# Fitting a minibinder to a Geminicoccus response regulator

A phenylalanine projects from a helix of the target, a response regulator from Geminicoccus, with aliphatic and acidic side chains for neighbours. A 63-residue minibinder was modelled against this surface and altered a few positions at a time. Nothing was measured: the structures were computed, and every verdict on binding came from a prediction about the interface.

Target sequence: MRTTGRSTWLEGARVFIADDEVLIAFDLEATFQSVGAQVVGPWFTLPEALASAQRDHIDVAVLDFRLGTETTEPVAHLLMKRQIPFLFYSGQRLPELLSCRGHVLVEKPAMNDCLVQAVARLMPSP

Starting binder: SLSEEERRRIFEEAVDPVLEEIARRYGRGGPMTREELERIAFGSPKMFLIFMRLYRFMLARAQ

Folding the sequences together gives this model.
């Protein structure tokens, strides 16, 4: 029997995480590691997130909409330029401008399985 | 469901191990304070559930 659910699409995947709520960031890191992904980050500040988004190998990204008082829109634009798929994982309503670009939005709180599946759906089919 | 008293008891048991693990994993200049963690964990029911999940990870890894 195959064990190839959507969670195996993340085995070995490099999942970028930007979220400044430390408990949420820890929880996200543990969640993606549990399905075999490698975490890039988590990043707690916009400068850290931008530096990583510019230089690191990233297969898919999970972005909180805000890091402190700043938005992650500059990170999202950089990821779009690099053709790296991403979703927003936010406890706040997002501006309609982001939704006009075909972004995937997952509202906090999502069950961890739901978030993993949403991220896996962004990945190219194996 | 957990009463307010039970949530307080869990927090008092878990706070130091959770703070220590956060500091170990993320190496921040200065650790998150107990006061900051308390504010976050009790800031919403959902944040408390996340805190409890992390504590369970700590218990499962204890030797």
């Amino acid at each position: 029997m195959r064990t190839t659910g959507r969670s195996t699409w993340l085995e070995g995947a490099r999942v970028f995480i930007a979220d400044d709520e430390v408990l949420i960031a820890f929880d996200l890191e543990a969640t993606f590691q549990s399905v075999g992904a490698q975490v890039v980050g988590p990043w707690f500040t916009l400068p850290e997130a931008l530096a990583s988004a510019q230089r690191d190998h990233i297969d898919v990204a999970v972005l909180d909409f805000r890091l402190g008082t700043e938005t992650t829109e500059p990170v999202a634009h950089l990821l779009m330029k690099r053709q790296i798929p991403f979703l927003f994982y936010s406890g706040q309503r997002l501006p309609e401008l982001l939704s006009c670009r075909g972004h995937v939005l997952v509202e906090k709180p999502a069950m961890n399985d739901c978030l993993v599946q949403a991220v896996a759906r962004l990945m190219p089919s194996p | 469901s957990l009463s307010e008293e039970e949530r307080r008891r869990i927090f008092e048991e878990a706070v130091d191990p959770v703070l220590e693990e956060i500091a170990r994993r993320y190496g921040r200049g200065g650790p998150m304070t107990r006061e900051e963690l308390e504010r976050i964990a009790f800031g919403s029911p959902k944040m408390f559930l996340i805190f409890m999940r992390l504590y369970r990870f700590m218990l499962a890894r204890a030797q």

In the starting model, the binder's first helix and the following loop lay against target V22, F26 and E29, with binder Y26 also reaching target P42 and F44. Binder L37, I40, M47, I50, F51 and L54 surrounded target L23, while binder R53 formed a salt bridge with target D27. Substitutions always refer to the binder, and each variant was compared with the parent, the best design up to that point.

## 1. A41V, K46F and M58Y

Together, A41V, K46F and M58Y were predicted to be beneficial. In the binder's third helix, K46 had touched target P109, and the phenylalanine added target I24, plausibly because a ring suits this nonpolar patch better than a charged chain. Binder V41 and Y58 grazed target L23 and F26, respectively, where their predecessors had made no lasting contact. The shares of credit could not be separated, and this variant became the parent.

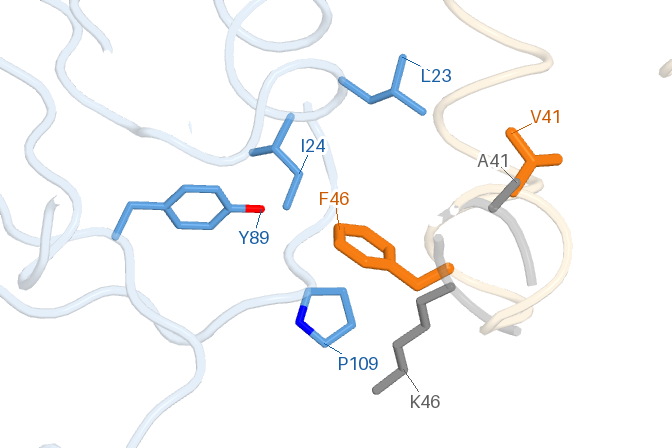
K46F and A41V near target L23, I24, Y89 and P109, with old side chains in gray, new ones in orange and target residues in blue. Each close-up shows one of several predicted models, with close polar atoms joined by dashes; a bond that most other predictions lack is treated as absent in the text.

## 2. R25Y, V41L and F57R

Predicted affinity fell with R25Y, V41L and F57R. Binder R25, in the first helix, had leaned on target F26 and formed a salt bridge with target E29. Tyrosine kept the ring contact and reached target F44, but offered E29 only a neutral hydrogen bond. The other two positions kept their partners, so losing the charge pair may have been the cost.

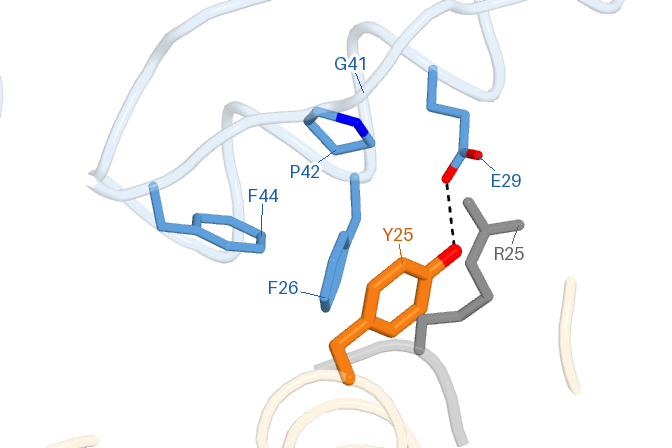
R25Y beside target F26, E29 and F44.

## 3. M47Q and L54I

The pair M47Q and L54I was predicted to be advantageous. Both third-helix positions gave something up: Q47 kept target I24 but left L23, and I54 kept target L23 and F26 but left D27. Meanwhile, binder Y26 regained a hydrogen bond to target E29 and a contact with P42, both lost in variant 1. The binder may have seated better, although the contacts did not clearly explain the gain. Both substitutions were carried forward.

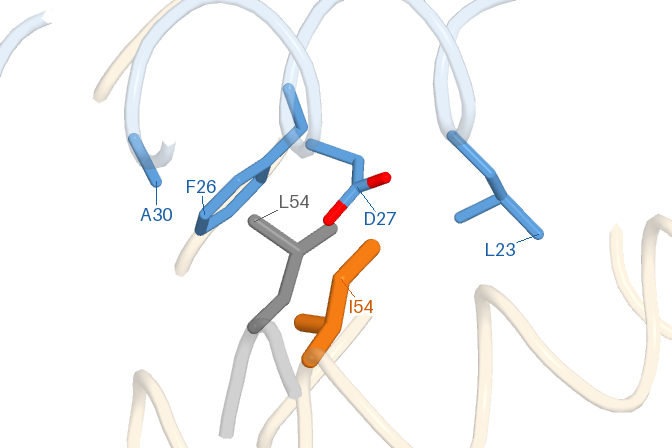
L54I among target L23, F26, D27 and A30.

## 4. R25L, I50R and R53N

Combining R25L, I50R and R53N was predicted to be severely damaging, and the binder could no longer be placed reliably. The parent's R25 and R53 had paired with target E29 and D27, while its I50 lay against target L23, I24 and D27. Removing both salt bridges and putting a charge beside aliphatic residues could each have contributed.

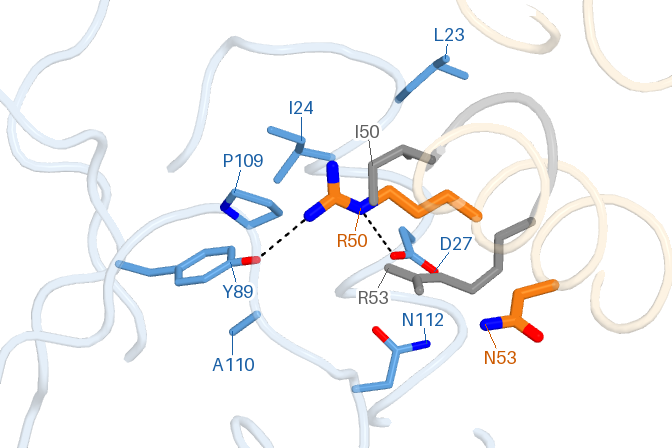
I50R and R53N with target L23, I24, D27 and N112.

## 5. F46S and Q47M

F46S with Q47M was predicted to be deleterious. Binder F46 had spanned target K108 and P109, whereas the small serine touched only P109. Methionine recovered the contact with target L23, but binder Y58 lost its hydrogen bond to target D27. The reduced cover over the target's loop was a plausible cause, though not an isolated one.

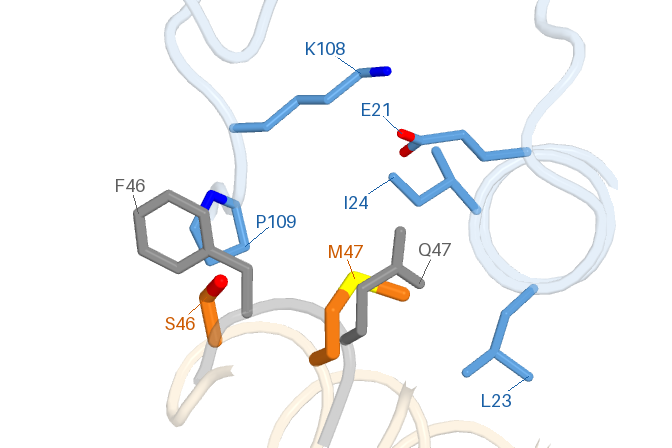
Q47M and F46S near target L23, I24, K108 and P109.

## 6. I22A, L37A and F51Y

Predicted affinity fell steeply with I22A, L37A and F51Y, leaving no trustworthy model of the complex. Binder I22 had rested against target V22, and binder L37 and F51 against target L23. The alanines probably left gaps around these side chains, while the tyrosine brought a hydroxyl into greasy surroundings.

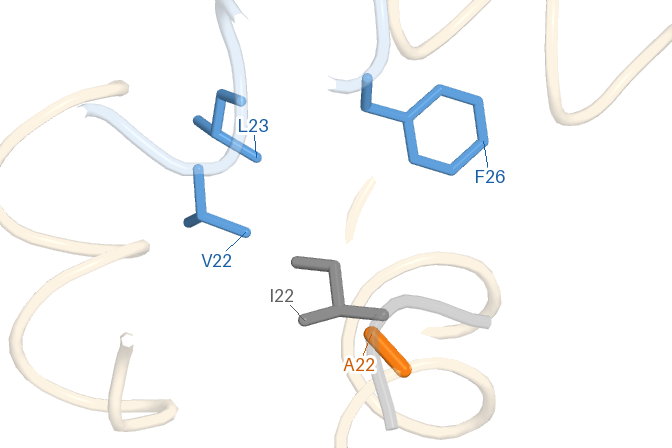
I22A, overlaid on the parent's pose, with target V22, L23 and F26.

## 7. F46K, I50A and Y58R

The set F46K, I50A and Y58R was predicted to be strongly deleterious. Binder K46 only brushed target I24 and K108, and A50 kept target L23 and D27 but fell short of I24. In the parent, Y58 had lain across target F26, D27 and A30, hydrogen bonding to D27 and T31; arginine held none of these. Thinner packing along the third helix seemed the likely explanation.

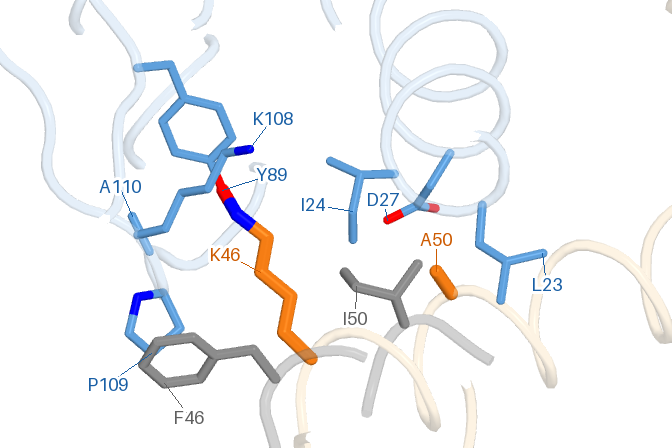
F46K and I50A near target L23, I24, D27, K108 and P109.

## 8. L37F, R53F and Y58V

L37F, R53F and Y58V were predicted to be highly damaging, with no dependable binding arrangement. Phenylalanine may have crowded target L23 from binder position 37, and at position 53 it could not replace the salt bridge to target D27. Valine also lacked the reach and hydroxyl of binder Y58, but individual effects remained unknown.

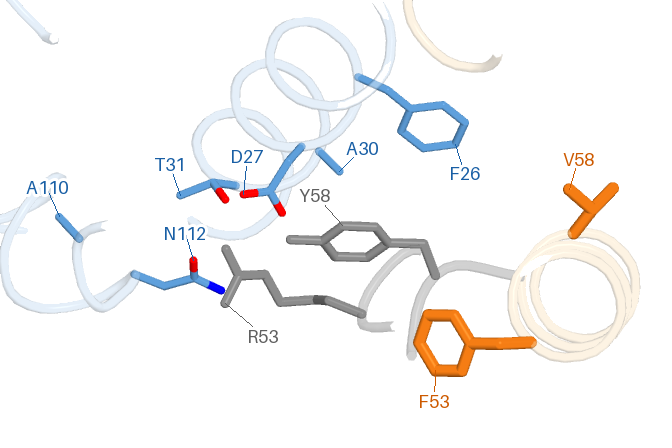
Y58V and R53F, superimposed on the parent's pose, with target F26, D27, A30 and T31.

## 9. E21L and Y26L

With E21L and Y26L, predicted affinity fell. Binder L21 lost the glutamate's contact with target F26. The binder's loop residue Y26 had touched target V22, F26, P42 and F44 and hydrogen bonded to E29, but leucine retained only F44. A smaller side chain without a hydroxyl apparently could not span this mixed surface.

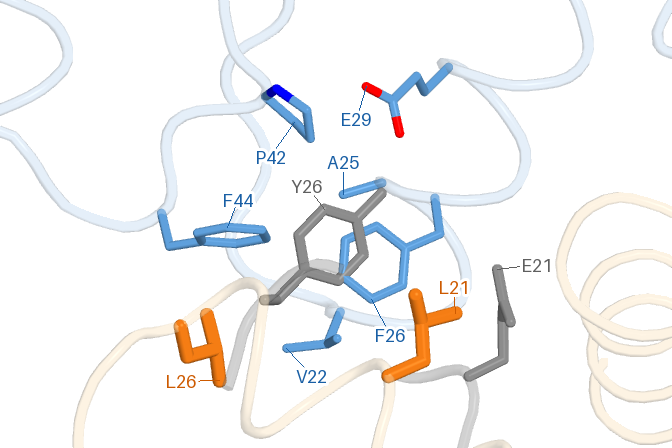
Y26L and E21L with target V22, F26, E29, P42 and F44.

## 10. E21F and I54L

Pairing E21F with I54L was predicted to be deleterious. Both new residues kept the old partners: target F26 for position 21, and target L23 and F26 for position 54. Elsewhere, binder Y26 and Y58 lost their hydrogen bonds to target E29 and D27, respectively. This suggested a subtle shift in seating, which could not be assigned to either substitution.

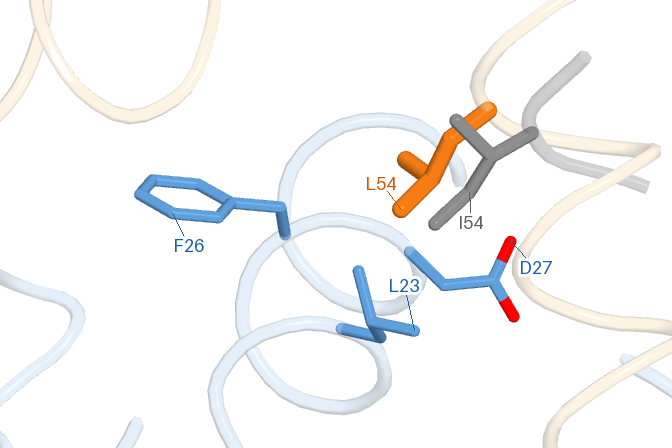
I54L beside target L23, F26 and D27.

## 11. Y26V, M32F and F51A

A large fall in predicted affinity followed Y26V, M32F and F51A, and the binder's placement became uncertain. Valine removed the ring and hydroxyl of binder Y26, while alanine stripped away the ring that had met target L23. Phenylalanine may also have fitted target V22 less readily than the flexible loop methionine had.

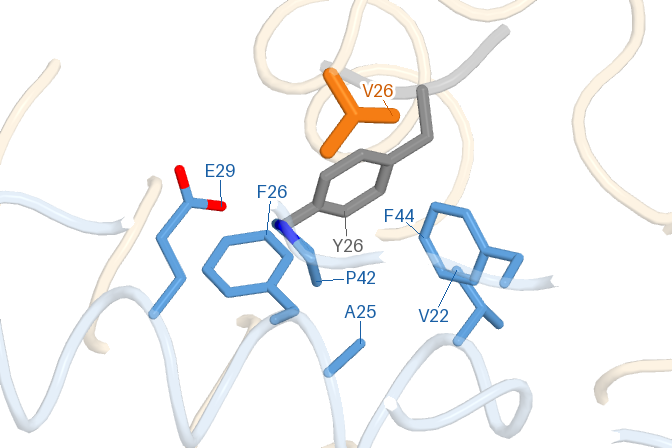
Y26V, laid over the parent's pose, with target V22, F26, E29, P42 and F44.

## 12. Y26L and Y58K

Y26L together with Y58K was predicted to be damaging. This time binder L26 reached target F26 and F44, but it still missed V22, P42 and the hydrogen bond to E29. Binder K58 found no stable partner, despite the nearby target D27. An opposite charge in the neighbourhood evidently did not guarantee a salt bridge.

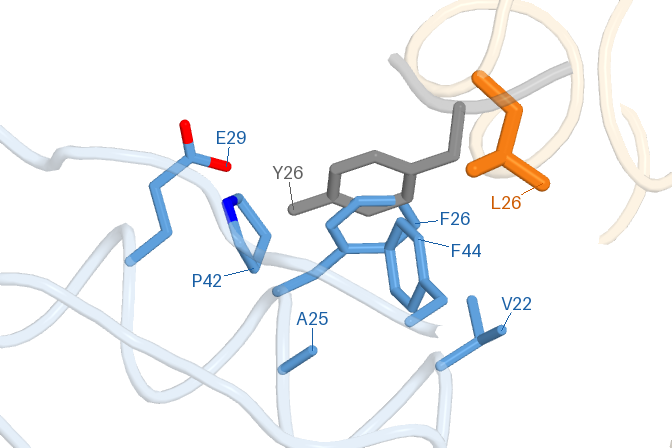
Y26L facing target V22, F26, E29, P42 and F44.

## 13. F46K and Y58A

Predicted affinity fell for F46K with Y58A. Binder K46 hydrogen bonded to the backbone of target A110, in place of the ring's contacts with K108 and P109. Binder A58 lost touch with the target, and I54 slipped off target L23. The new polar bond apparently did not repay the lost packing.

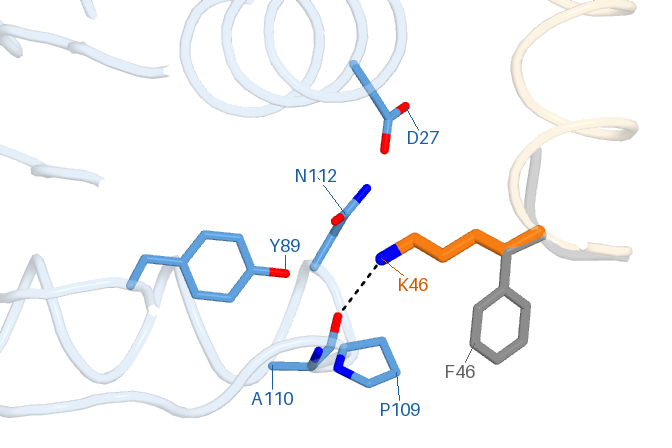
F46K, with the parent overlaid on the new pose, near target Y89, P109 and A110.

## 14. Y26L and I50Y

The combination of Y26L and I50Y was predicted to be strongly deleterious. Binder L26 again held only target F44. Binder Y50 kept the isoleucine's partners, added target P109 and hydrogen bonded to target Y89, yet binder Q47 lost target I24 and Y58 lost target D27. Because the other Y26L variants had suffered less, the bulkier ring may have displaced its neighbours.

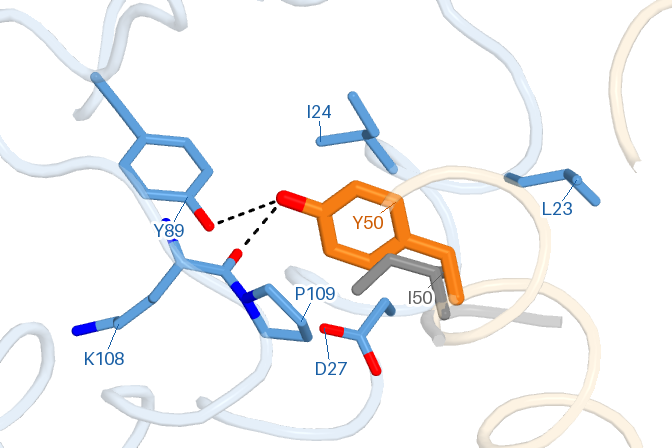
I50Y among target L23, I24, D27, Y89 and P109.

## 15. E21P, Y58V and L59Q

E21P, Y58V and L59Q were predicted to be neutral overall. Binder P21 still touched target F26, while V58 and Q59 made no persistent contact. Binder R25 and Y26 gained hydrogen bonds to the target backbone at G41 and F26, respectively, perhaps offsetting the losses. Binder Y58 thus appeared dispensable in at least one setting, a reason not to blame earlier falls on its removal alone. The parent was retained.

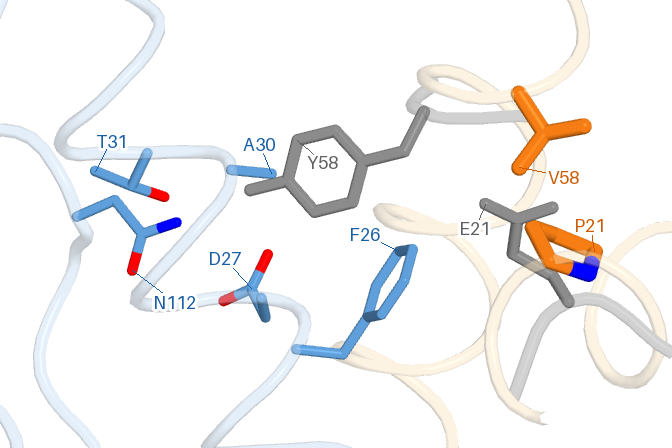
Y58V and E21P with target F26, D27, A30 and T31.

## 16. R25K, Y26N and F51V

The trio R25K, Y26N and F51V was predicted to be severely damaging and yielded no credible docked structure. Lysine preserved the charge facing target E29, but asparagine and valine both replaced large rings. Lost cover over target V22, F26 and F44 on one side, and L23 on the other, seemed the likelier cause.

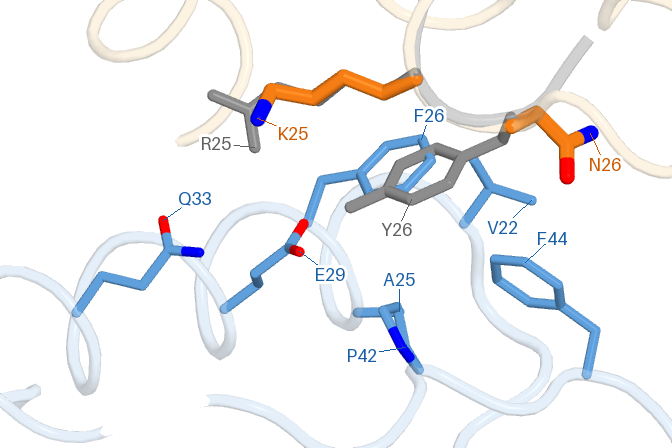
Y26N and R25K near target V22, F26, E29 and F44.

## 17. Y26F, F46L and I54V

Predicted affinity fell sharply with Y26F, F46L and I54V, conservative though each looked. Without its hydroxyl, binder residue 26 could not hydrogen bond to target E29, and it touched only target F44. Binder L46 kept target P109 but lost K108, while V54 kept its partners and added target D27. Binder Q47 and I50 both left target I24, suggesting that small trims had together loosened the fit.

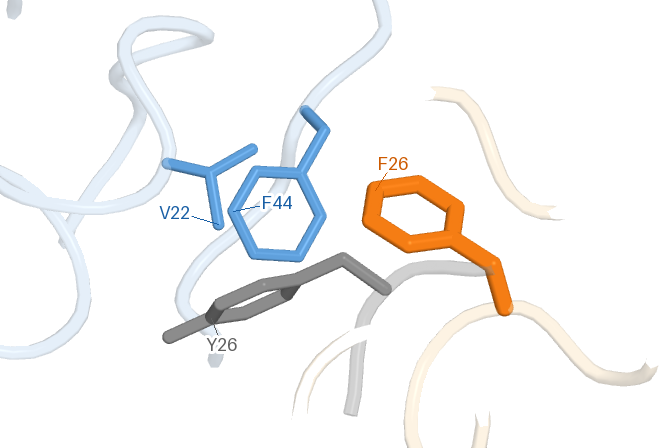
Y26F, with the parent superimposed on the new pose, beside target V22 and F44.

## 18. G27P and G29V

Predicted affinity rose with G27P and G29V. Neither glycine in the binder's loop had made lasting contact with the target. Valine now rested against target F44, adding nonpolar surface next to an aromatic ring. Proline stayed clear of the target but may have stiffened the loop. Their effects were not separated, and both were kept.

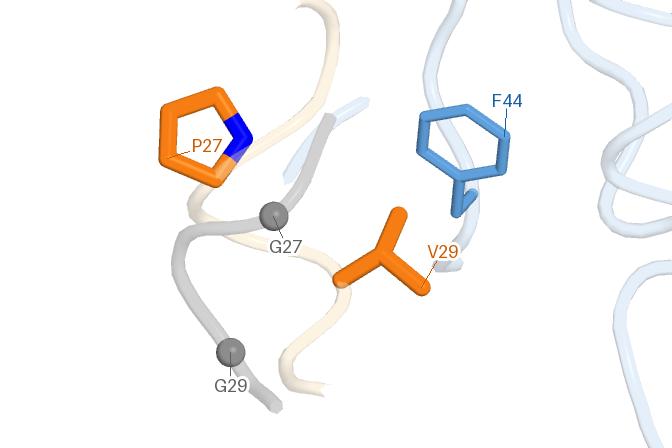
G29V and G27P near target F44.

## What the predictions favor

Variant 18 was the best design, with a confidently modelled interface and predicted binding far better than that of the start. It carried G27P, G29V, A41V, K46F, M47Q, L54I and M58Y, and its R28 formed a salt bridge with target E48.

Final binder: SLSEEERRRIFEEAVDPVLEEIARRYPRVGPMTREELERIVFGSPFQFLIFMRIYRFYLARAQ

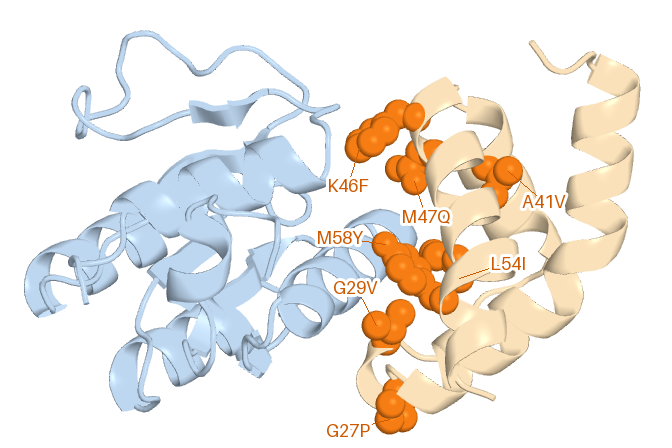
The whole final complex, with the target in pale blue, the binder in pale orange and side chains that differ from the start as orange spheres.

Since substitutions always came in groups, these preferences are inferences. The predictions favor a close nonpolar fit around target V22, L23 and I24, supplied by binder I22, M32, L37, I40, I50, F51 and I54, with Q47 beside I24. They favor tyrosine at binder position 26, whose ring meets target F26 and F44 while its hydroxyl can reach E29, and a valine at position 29 to extend that patch. Phenylalanine at binder position 46 suits target K108 and P109, and arginines at 25 and 53 complement target E29 and D27. Binder Y58 adds contacts but appears more negotiable.

The changes to avoid are replacing binder Y26 or F46, shrinking, enlarging or charging the side chains at 37, 50 and 51, and giving up the arginine salt bridges. On this target, the models favor keeping that fitted centre intact and adding nonpolar contact at its edges.